# Design review: a helical minibinder against archaeal S-adenosylmethionine decarboxylase

The binder covered a broad β-sheet face of the archaeal S-adenosylmethionine decarboxylase proenzyme. Aromatic and aliphatic side chains shared this surface with histidines, small polar residues and a scattering of charges, and loop tyrosines stood at its edges.

Target sequence: MGALGYNIFADMYGCDNVLDDVEYLRGVMKEAAIKGNMSIVRTIFHRYETHGVTGVVIVKESHLAIHTWPEYSFASVDIFLCGTKSNPYEALKYIELKLRPKKVYTHSIERGMAIEYERIK

Starting binder sequence: GDDDDDSDAEVAARVLRKYGDVIESAREQVVIAINNPNMSPPIVRLIIEHAVRLVELLIEDEIEEQRQ

Co-folded model of the target and the binder:
Amino acid sequence: MGALGYNIFADMYGCDNVLDDVEYLRGVMKEAAIKGNMSIVRTIFHRYETHGVTGVVIVKESHLAIHTWPEYSFASVDIFLCGTKSNPYEALKYIELKLRPKKVYTHSIERGMAIEYERIK
Amino acid sequence: GDDDDDSDAEVAARVLRKYGDVIESAREQVVIAINNPNMSPPIVRLIIEHAVRLVELLIEDEIEEQRQ
């Protein structure tokens, strides 16, 4: 494991009808962070009057983010972690348990040879 | 000039220092979505709007913190 961090992106289709409930989603994302062995610093959540929720849980040196579109039963989740102490897959598993998507498409990337990245150009 | 307007660059810089990894993650998500031939165009558009809304939310949060 040579990367400074990992991003895990999850596109969740066919979620339960909970995607417009900002307080439920805030609770789900906070508990997901705890299940992933993360230390929560703050949360920033907003429910749009027309559709959906955008939220971020800031954890020490990392984050979890979620965006929802209830009209499409679709949720987009981003988990970024630095280091090796946290378990992003435990966090993702909990989110899936609570949102109950019919299908999840995941994509992960390693981020940040930060020293090499800063030298480019 | 107007005093509050000339801290836009300072707010943006602070947002990038605090939340740069969040913004970069949203950007990567857009790239993945655009390159996914199996994702429907309406969903790709929603993911793009996600990145914009996330940046706006972080900027508003930073501005609100400065006012307190």
């Amino acid at each position: 494991m040579g990367a400074l961090g990992y991003n895990i992106f999850a596109d969740m289709y066919g979620c339960d009808n909970v995607l417009d409930d900002v307080e439920y989603l805030r609770g789900v994302m906070k508990e997901a962070a705890i299940k992933g062995n993360m230390s929560i610093v703050r949360t920033i959540f907003h429910r749009y009057e027309t559709h959906g929720v955008t939220g971020v849980v800031i954890v020490k040196e990392s984050h979890l983010a979620i965006h929802t579109w209830p009209e499409y039963s679709f949720a987009s989740v981003d988990i970024f972690l630095c280091g090796t102490k946290s378990n992003p897959y435990e966090a993702l598993k909990y989110i899936e348990l609570k949102l109950r998507p019919k299908k999840v498409y995941t994509h992960s990337i390693e981020r940040g040879m930060a020293i090499e990245y800063e030298r480019i150009k | 000039g107007d005093d509050d307007d000339d801290s836009d660059a300072e707010v943006a810089a602070r947002v990038l220092r605090k939340y740069g990894d969040v913004i970069e993650s949203a950007r990567e998500q857009v790239v993945i979505a655009i390159n996914n031939p199996n994702m429907s165009p309406p969903i790709v558009r929603l993911i793009i709007e996600h990145a914009v809304r996330l940046v706006e939310l972080l900027i508003e949060d930073e501005i609100e913190e400065q006012r307190q």

The 68-residue binder laid two helices across the sheet. Helix 1 ran from the target's I58 and H63 toward its F9 and H107, while helix 2 stretched from the target's W69 and F74 to its R42. All structures and binding effects here came from computation rather than measurement, and they may be mistaken.

Each variant was made from the template, meaning the best design up to that point, and compared with it. All changes were to the binder.

## 1. D21E/R53S

By the model's reckoning, D21E/R53S was a stronger binder than the starting design, and it became the template. On helix 1, D21 had touched only the target's F80, whereas the longer glutamate also reached S62 and hydrogen-bonded to H63. On helix 2, serine kept arginine's contact with the target's Y48, added a backbone hydrogen bond to it and met T54. Either change could have supplied the gain.

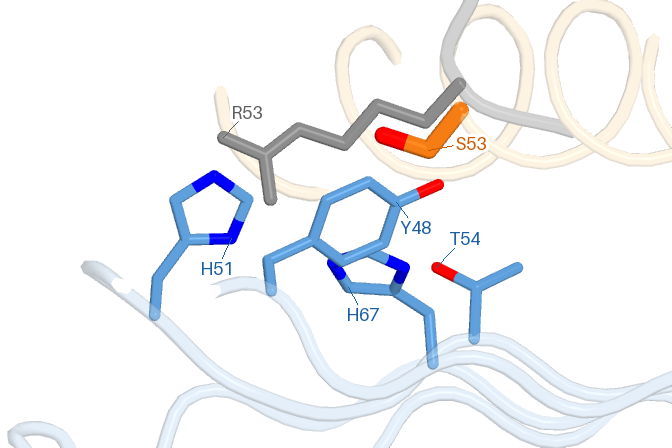
R53S beside target Y48, H51, T54 and H67, with the old side chain in gray, the new one in orange and target residues in blue. The close-ups each come from a single predicted structure, whose polar contacts are dashed; the text counts only contacts that most of the models share.

## 2. I43F

The I43F change was predicted to be neutral for binding, so the template stayed. Both side chains rested against the target's Y13 and F74, and the binder's M39 gained a contact with target D11. This aromatic patch apparently accepted either hydrophobic shape.

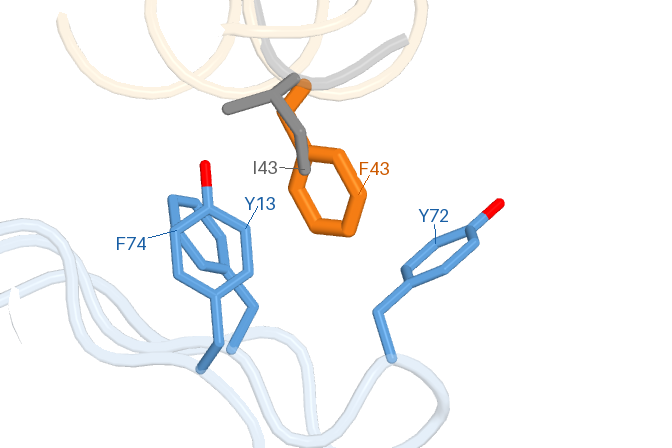
I43F with target Y13, Y72 and F74.

## 3. E21G/H50Q

In terms of predicted binding, E21G/H50Q was a large step backward, and no reliable complex emerged. Glycine removed the side chain that had reached the target's H63 and F80, and it tends to loosen helices. Glutamine removed the ring that had lain against the target's I66, H67 and W69. Their separate costs were unknown.

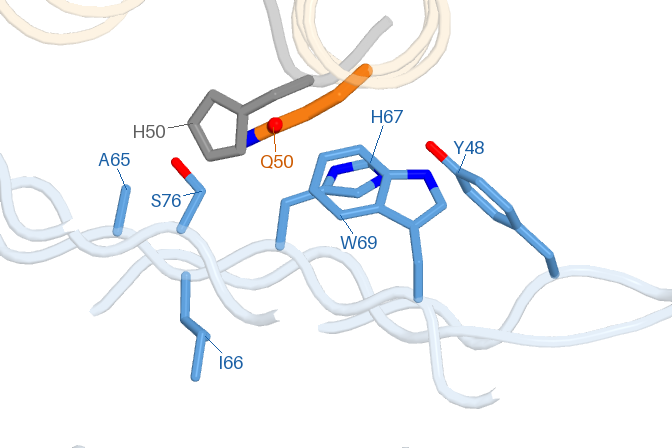
H50Q with target A65, I66, H67, W69 and S76.

## 4. S25D/L46E

The model rated S25D/L46E a far weaker binder than the template and could not place it with confidence. The binder's S25 had hydrogen-bonded to target N7, and its L46 had nestled among target W69, Y72 and F74. Aspartate near the target's D78 may have been repelled, while glutamate would have been costly to bury among aromatic rings.

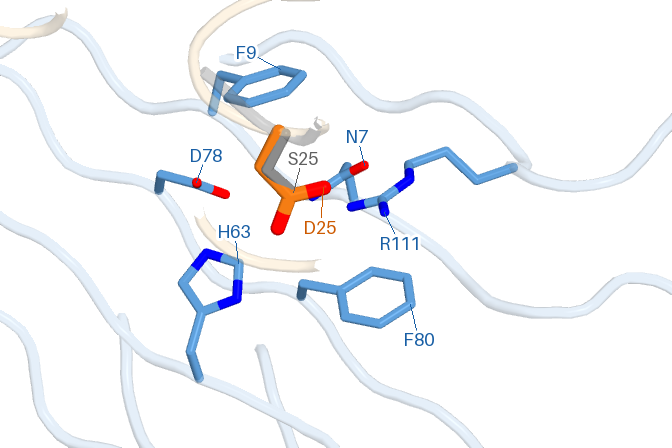
S25D overlaid on the template's pose, near target N7, H63 and D78.

## 5. L58V

The L58V change was predicted to hurt binding badly. Leucine had only grazed the target's I44 and V56, and valine made no lasting contact. So small a loss did not explain the result. Valine is shorter and less suited to helices, so it may have disturbed the binder's own packing.

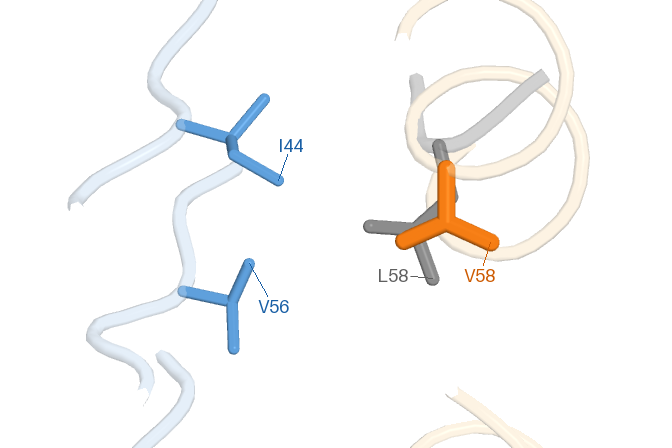
L58V with target I44 and V56.

## 6. Q29Y

For modelled binding, Q29Y was a step backward from the template. Glutamine had leaned on the target's F9 and hydrogen-bonded to S76. Tyrosine touched both but hydrogen-bonded to target D11 instead. The binder's I43 also gained contact with target Y72, and its H50 a hydrogen bond to target T54. Despite these additions, the slimmer amide seemed to fit better.

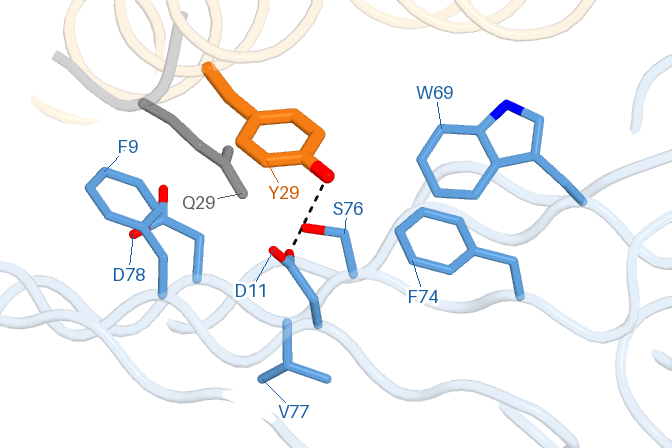
Q29Y with target F9, D11 and S76.

## 7. L54I/D61P

By the model's reckoning, L54I/D61P was a much weaker binder than the template, with no dependable pose. The binder's L54 had covered target T54 and V56, while its D61 had formed a salt bridge with target R42 and touched I44. Proline was the likelier culprit, since it both removes the charge and interrupts helical hydrogen bonding.

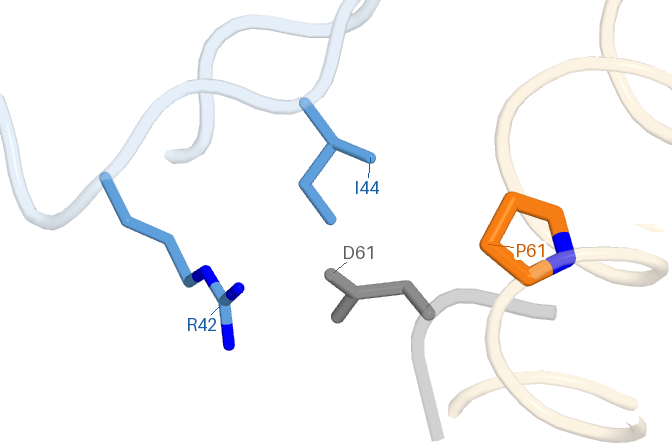
D61P overlaid on the template's pose, beside target R42 and I44.

## 8. S25T/E49Q

The S25T/E49Q changes were expected to hurt binding. Threonine kept serine's hydrogen bond to the target's N7 and also pressed against F9, H63 and D78. Position 49 merely brushed target W69, before and after. The added methyl may have crowded the site, though the lost charge could also have mattered.

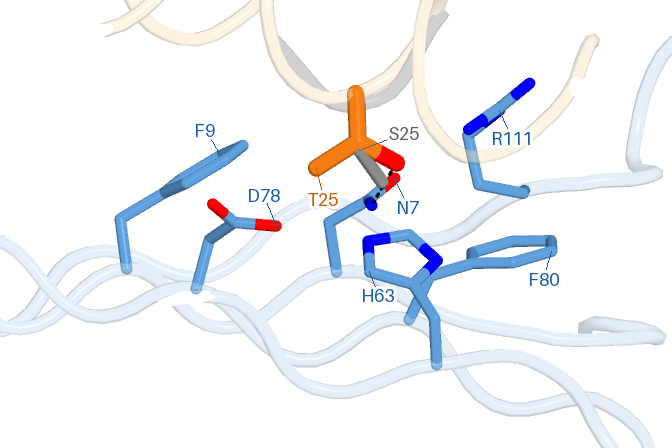
S25T with target N7, F9, H63 and D78.

## 9. S25E/L54W

In terms of predicted binding, S25E/L54W fell far behind the template, and its placement was uncertain. Glutamate replaced the small hydrogen-bonding partner of target N7 with a long acid near target D78. Tryptophan put a much larger group where leucine had met target T54 and V56. Either could have held the helices off the sheet.

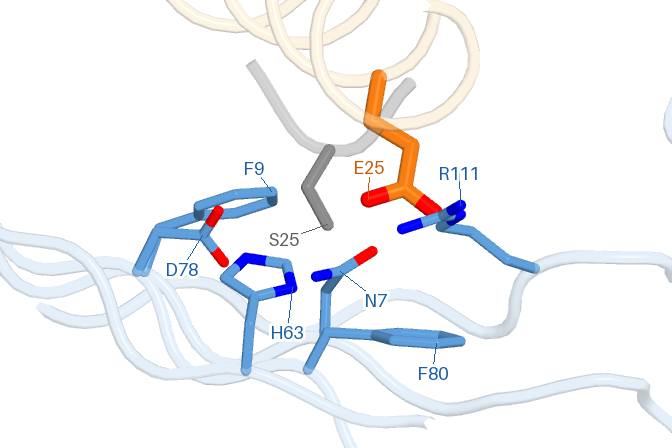
S25E overlaid on the template's pose, near target N7, D78 and F80.

## 10. E21K/L57N

The model judged E21K/L57N a far weaker binder than the template and found no convincing pose. Lysine reversed the charge beside the target's H63. Asparagine replaced a leucine that had spanned the target's I44, H46 and T54, plausibly giving up hydrophobic burial. The pairing left the blame unassigned.

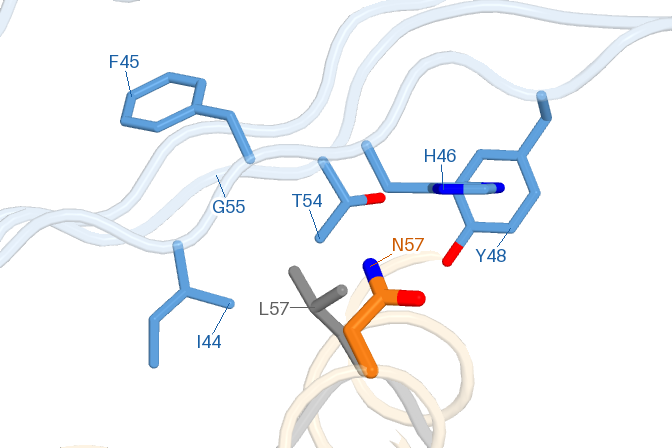
L57N overlaid on the template's pose, near target I44, H46 and T54.

## 11. I32A/L46R

The I32A/L46R changes were predicted to hurt binding severely, leaving no trustworthy complex. Alanine was probably too short to cover the target's F9, H107 and I109 as isoleucine had. Arginine brought charge to the target's W69, Y72 and F74. It can stack on aromatic rings, but nothing here suggested that it could replace leucine.

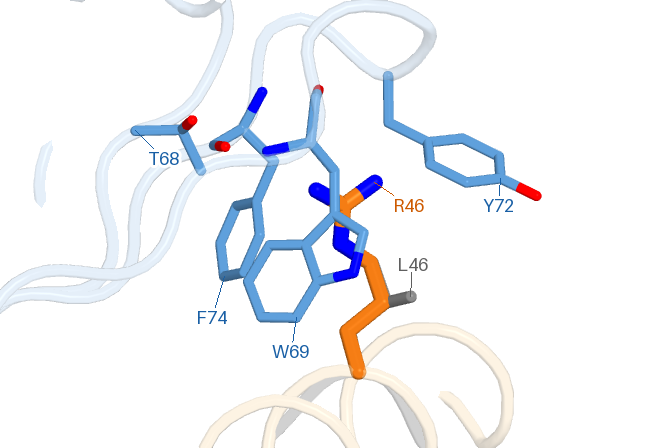
L46R overlaid on the template's pose, beside target W69, Y72 and F74.

## 12. N36D/S53D

For computed binding, N36D/S53D was neither a gain nor a loss, and the template was retained. Loop position 36 only skimmed the target's H107 in either form. Aspartate at 53 stayed against target Y48 but exchanged the backbone hydrogen bond and the T54 contact for a hydrogen bond to target H51 and contact with H67. The trade appeared roughly even.

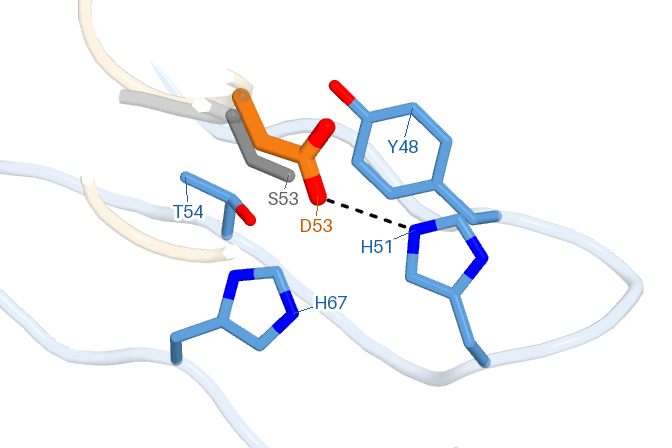
S53D with target Y48, H51, T54 and H67.

## 13. E21V/V22E

By the model's reckoning, E21V/V22E was a much weaker binder than the template. Valine at 21 kept only the contact with target F80. Glutamate at 22 touched target I58 and H63, where valine had touched V56 and H63. The swap thus lost a hydrogen bond and put charge on a hydrophobic patch, which may have outweighed a new hydrogen bond from binder S25 to target D78.

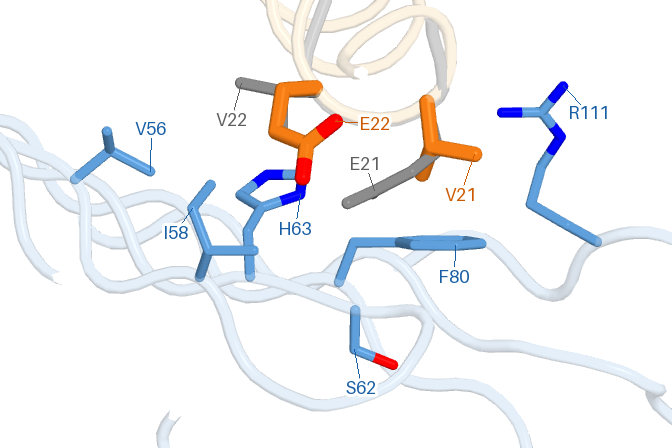
E21V/V22E with target V56, I58, S62, H63 and F80.

## 14. L54I

The L54I change was predicted to be neutral for binding and was not carried forward. Isoleucine held on to the target's T54 but lost V56. Its harmlessness alone pointed to D61P as the main problem in variant 7.

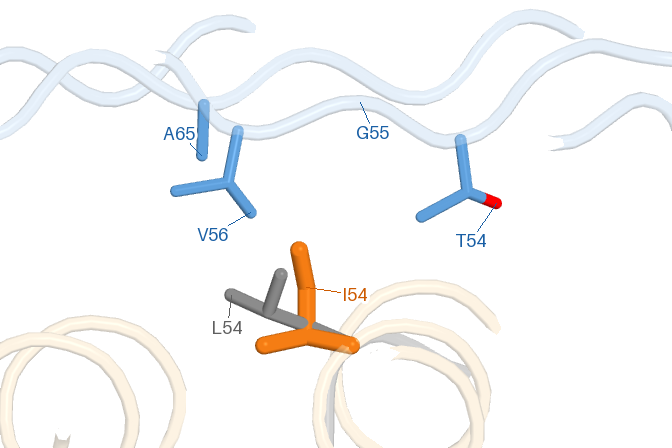
L54I with target T54, G55, V56 and A65.

## 15. L57Q/D61Y

In terms of predicted binding, L57Q/D61Y was a major step backward, without a credible pose. Glutamine put a polar group where leucine had covered the target's I44, H46 and T54, and tyrosine could not reproduce the salt bridge to target R42. This echoed variants 7 and 10, though none isolated position 57 or 61.

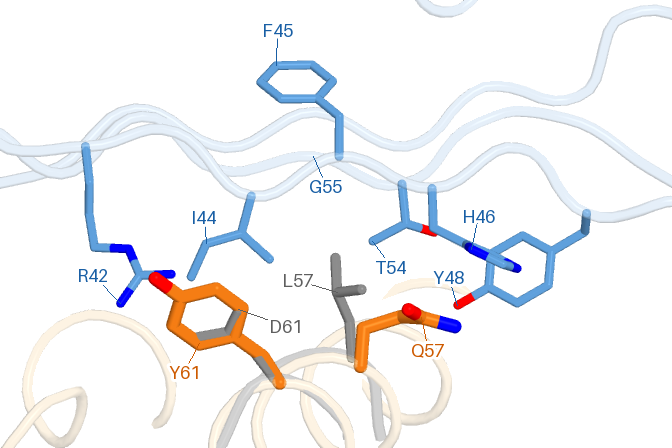
L57Q/D61Y overlaid on the template's pose, near target R42, I44, H46 and T54.

## 16. P42F

The model rated P42F a stronger binder than the template, which it replaced. Proline, near the start of helix 2, had made no persistent target contact. Phenylalanine reached the target's loop residue Y72, probably extending the hydrophobic interface around that ring. The binder's S25 also gained a hydrogen bond to target D78.

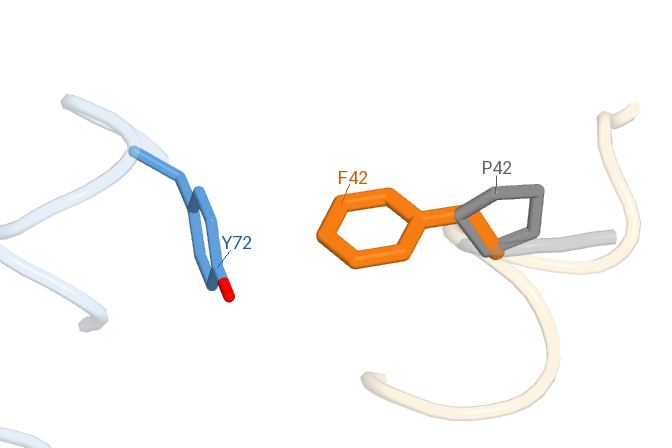
P42F with target Y72.

## 17. H50F/E60D

The H50F/E60D changes were predicted to help binding, and both entered the template. Histidine had touched the target's H67 and W69, while phenylalanine also reached A65, I66 and S76. The binder's L54 shifted from target V56 to A65, and its L57 gained target G55. Position 60 stayed clear of the target throughout. Fuller nonpolar packing at 50 was a plausible explanation, but H50F was never tested alone.

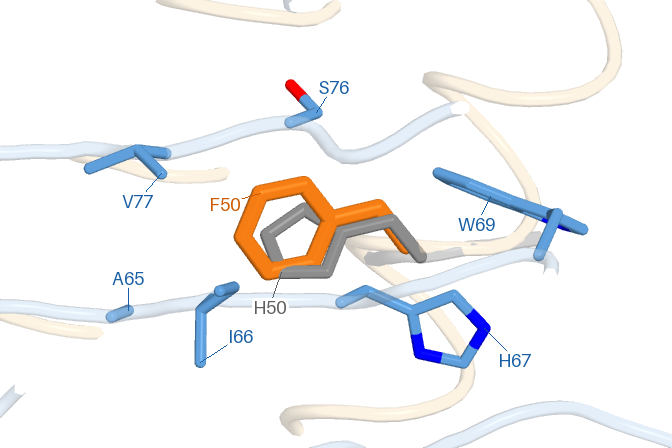
H50F with target A65, I66, H67, W69 and S76.

## 18. Y19I/L46E

For modelled binding, Y19I/L46E was far worse than the template, and no pose could be trusted. The binder's Y19 had covered target I44 and I58 and hydrogen-bonded to R42, a bond isoleucine's side chain cannot make. Glutamate again put charge among the target's W69, Y72 and F74, but its share of the loss remained unresolved.

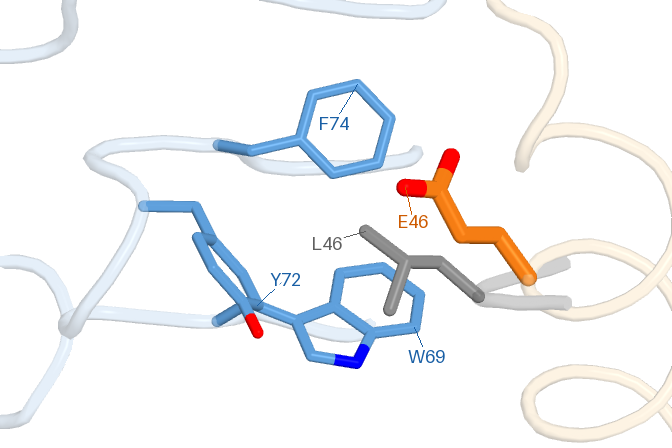
L46E overlaid on the template's pose, beside target W69, Y72 and F74.

## The resulting design

Variant 17 was the best overall, carrying D21E/P42F/H50F/R53S/E60D. It was predicted to bind far better than the starting design, with a confidently modelled interface.

Final binder sequence: GDDDDDSDAEVAARVLRKYGEVIESAREQVVIAINNPNMSPFIVRLIIEFAVSLVELLIDDEIEEQRQ

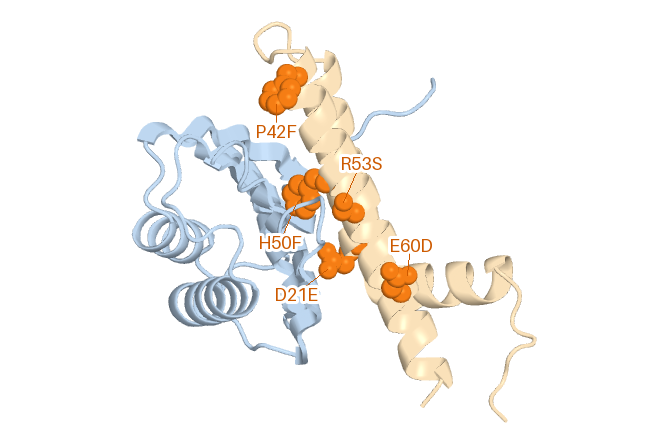
The final complex, with the target in pale blue, the binder in pale orange and side chains that differ from the start as orange spheres.

## What the predictions favored

On helix 2, the predictions favored hydrophobic coverage of the target's Y13, W69, Y72 and F74 by the binder's F42, I43 and L46, with F50 against target A65 to H67. Position 43 tolerated phenylalanine and 54 tolerated isoleucine, while 53 accepted serine or aspartate. Farther along, the favored design kept leucines at 57 and 58, with D61 and E65 forming salt bridges to target R42.

On helix 1, it kept Y19, V22 and I32 over nonpolar patches, a small S25 hydrogen-bonded to target N7 and D78, and Q29 bonded to target S76. Glutamate was favored at 21, although in the final model it touched only target F80.

The clearest changes to avoid were L58V and Q29Y, each unfavorable alone. Paired changes also argued, less directly, against charge at 22 or 46, polar residues at 57, larger residues at 25, and proline or tyrosine at 61. Extra contacts did not guarantee better predicted binding, which seemed to depend on matching side-chain size and polarity to each patch of the sheet.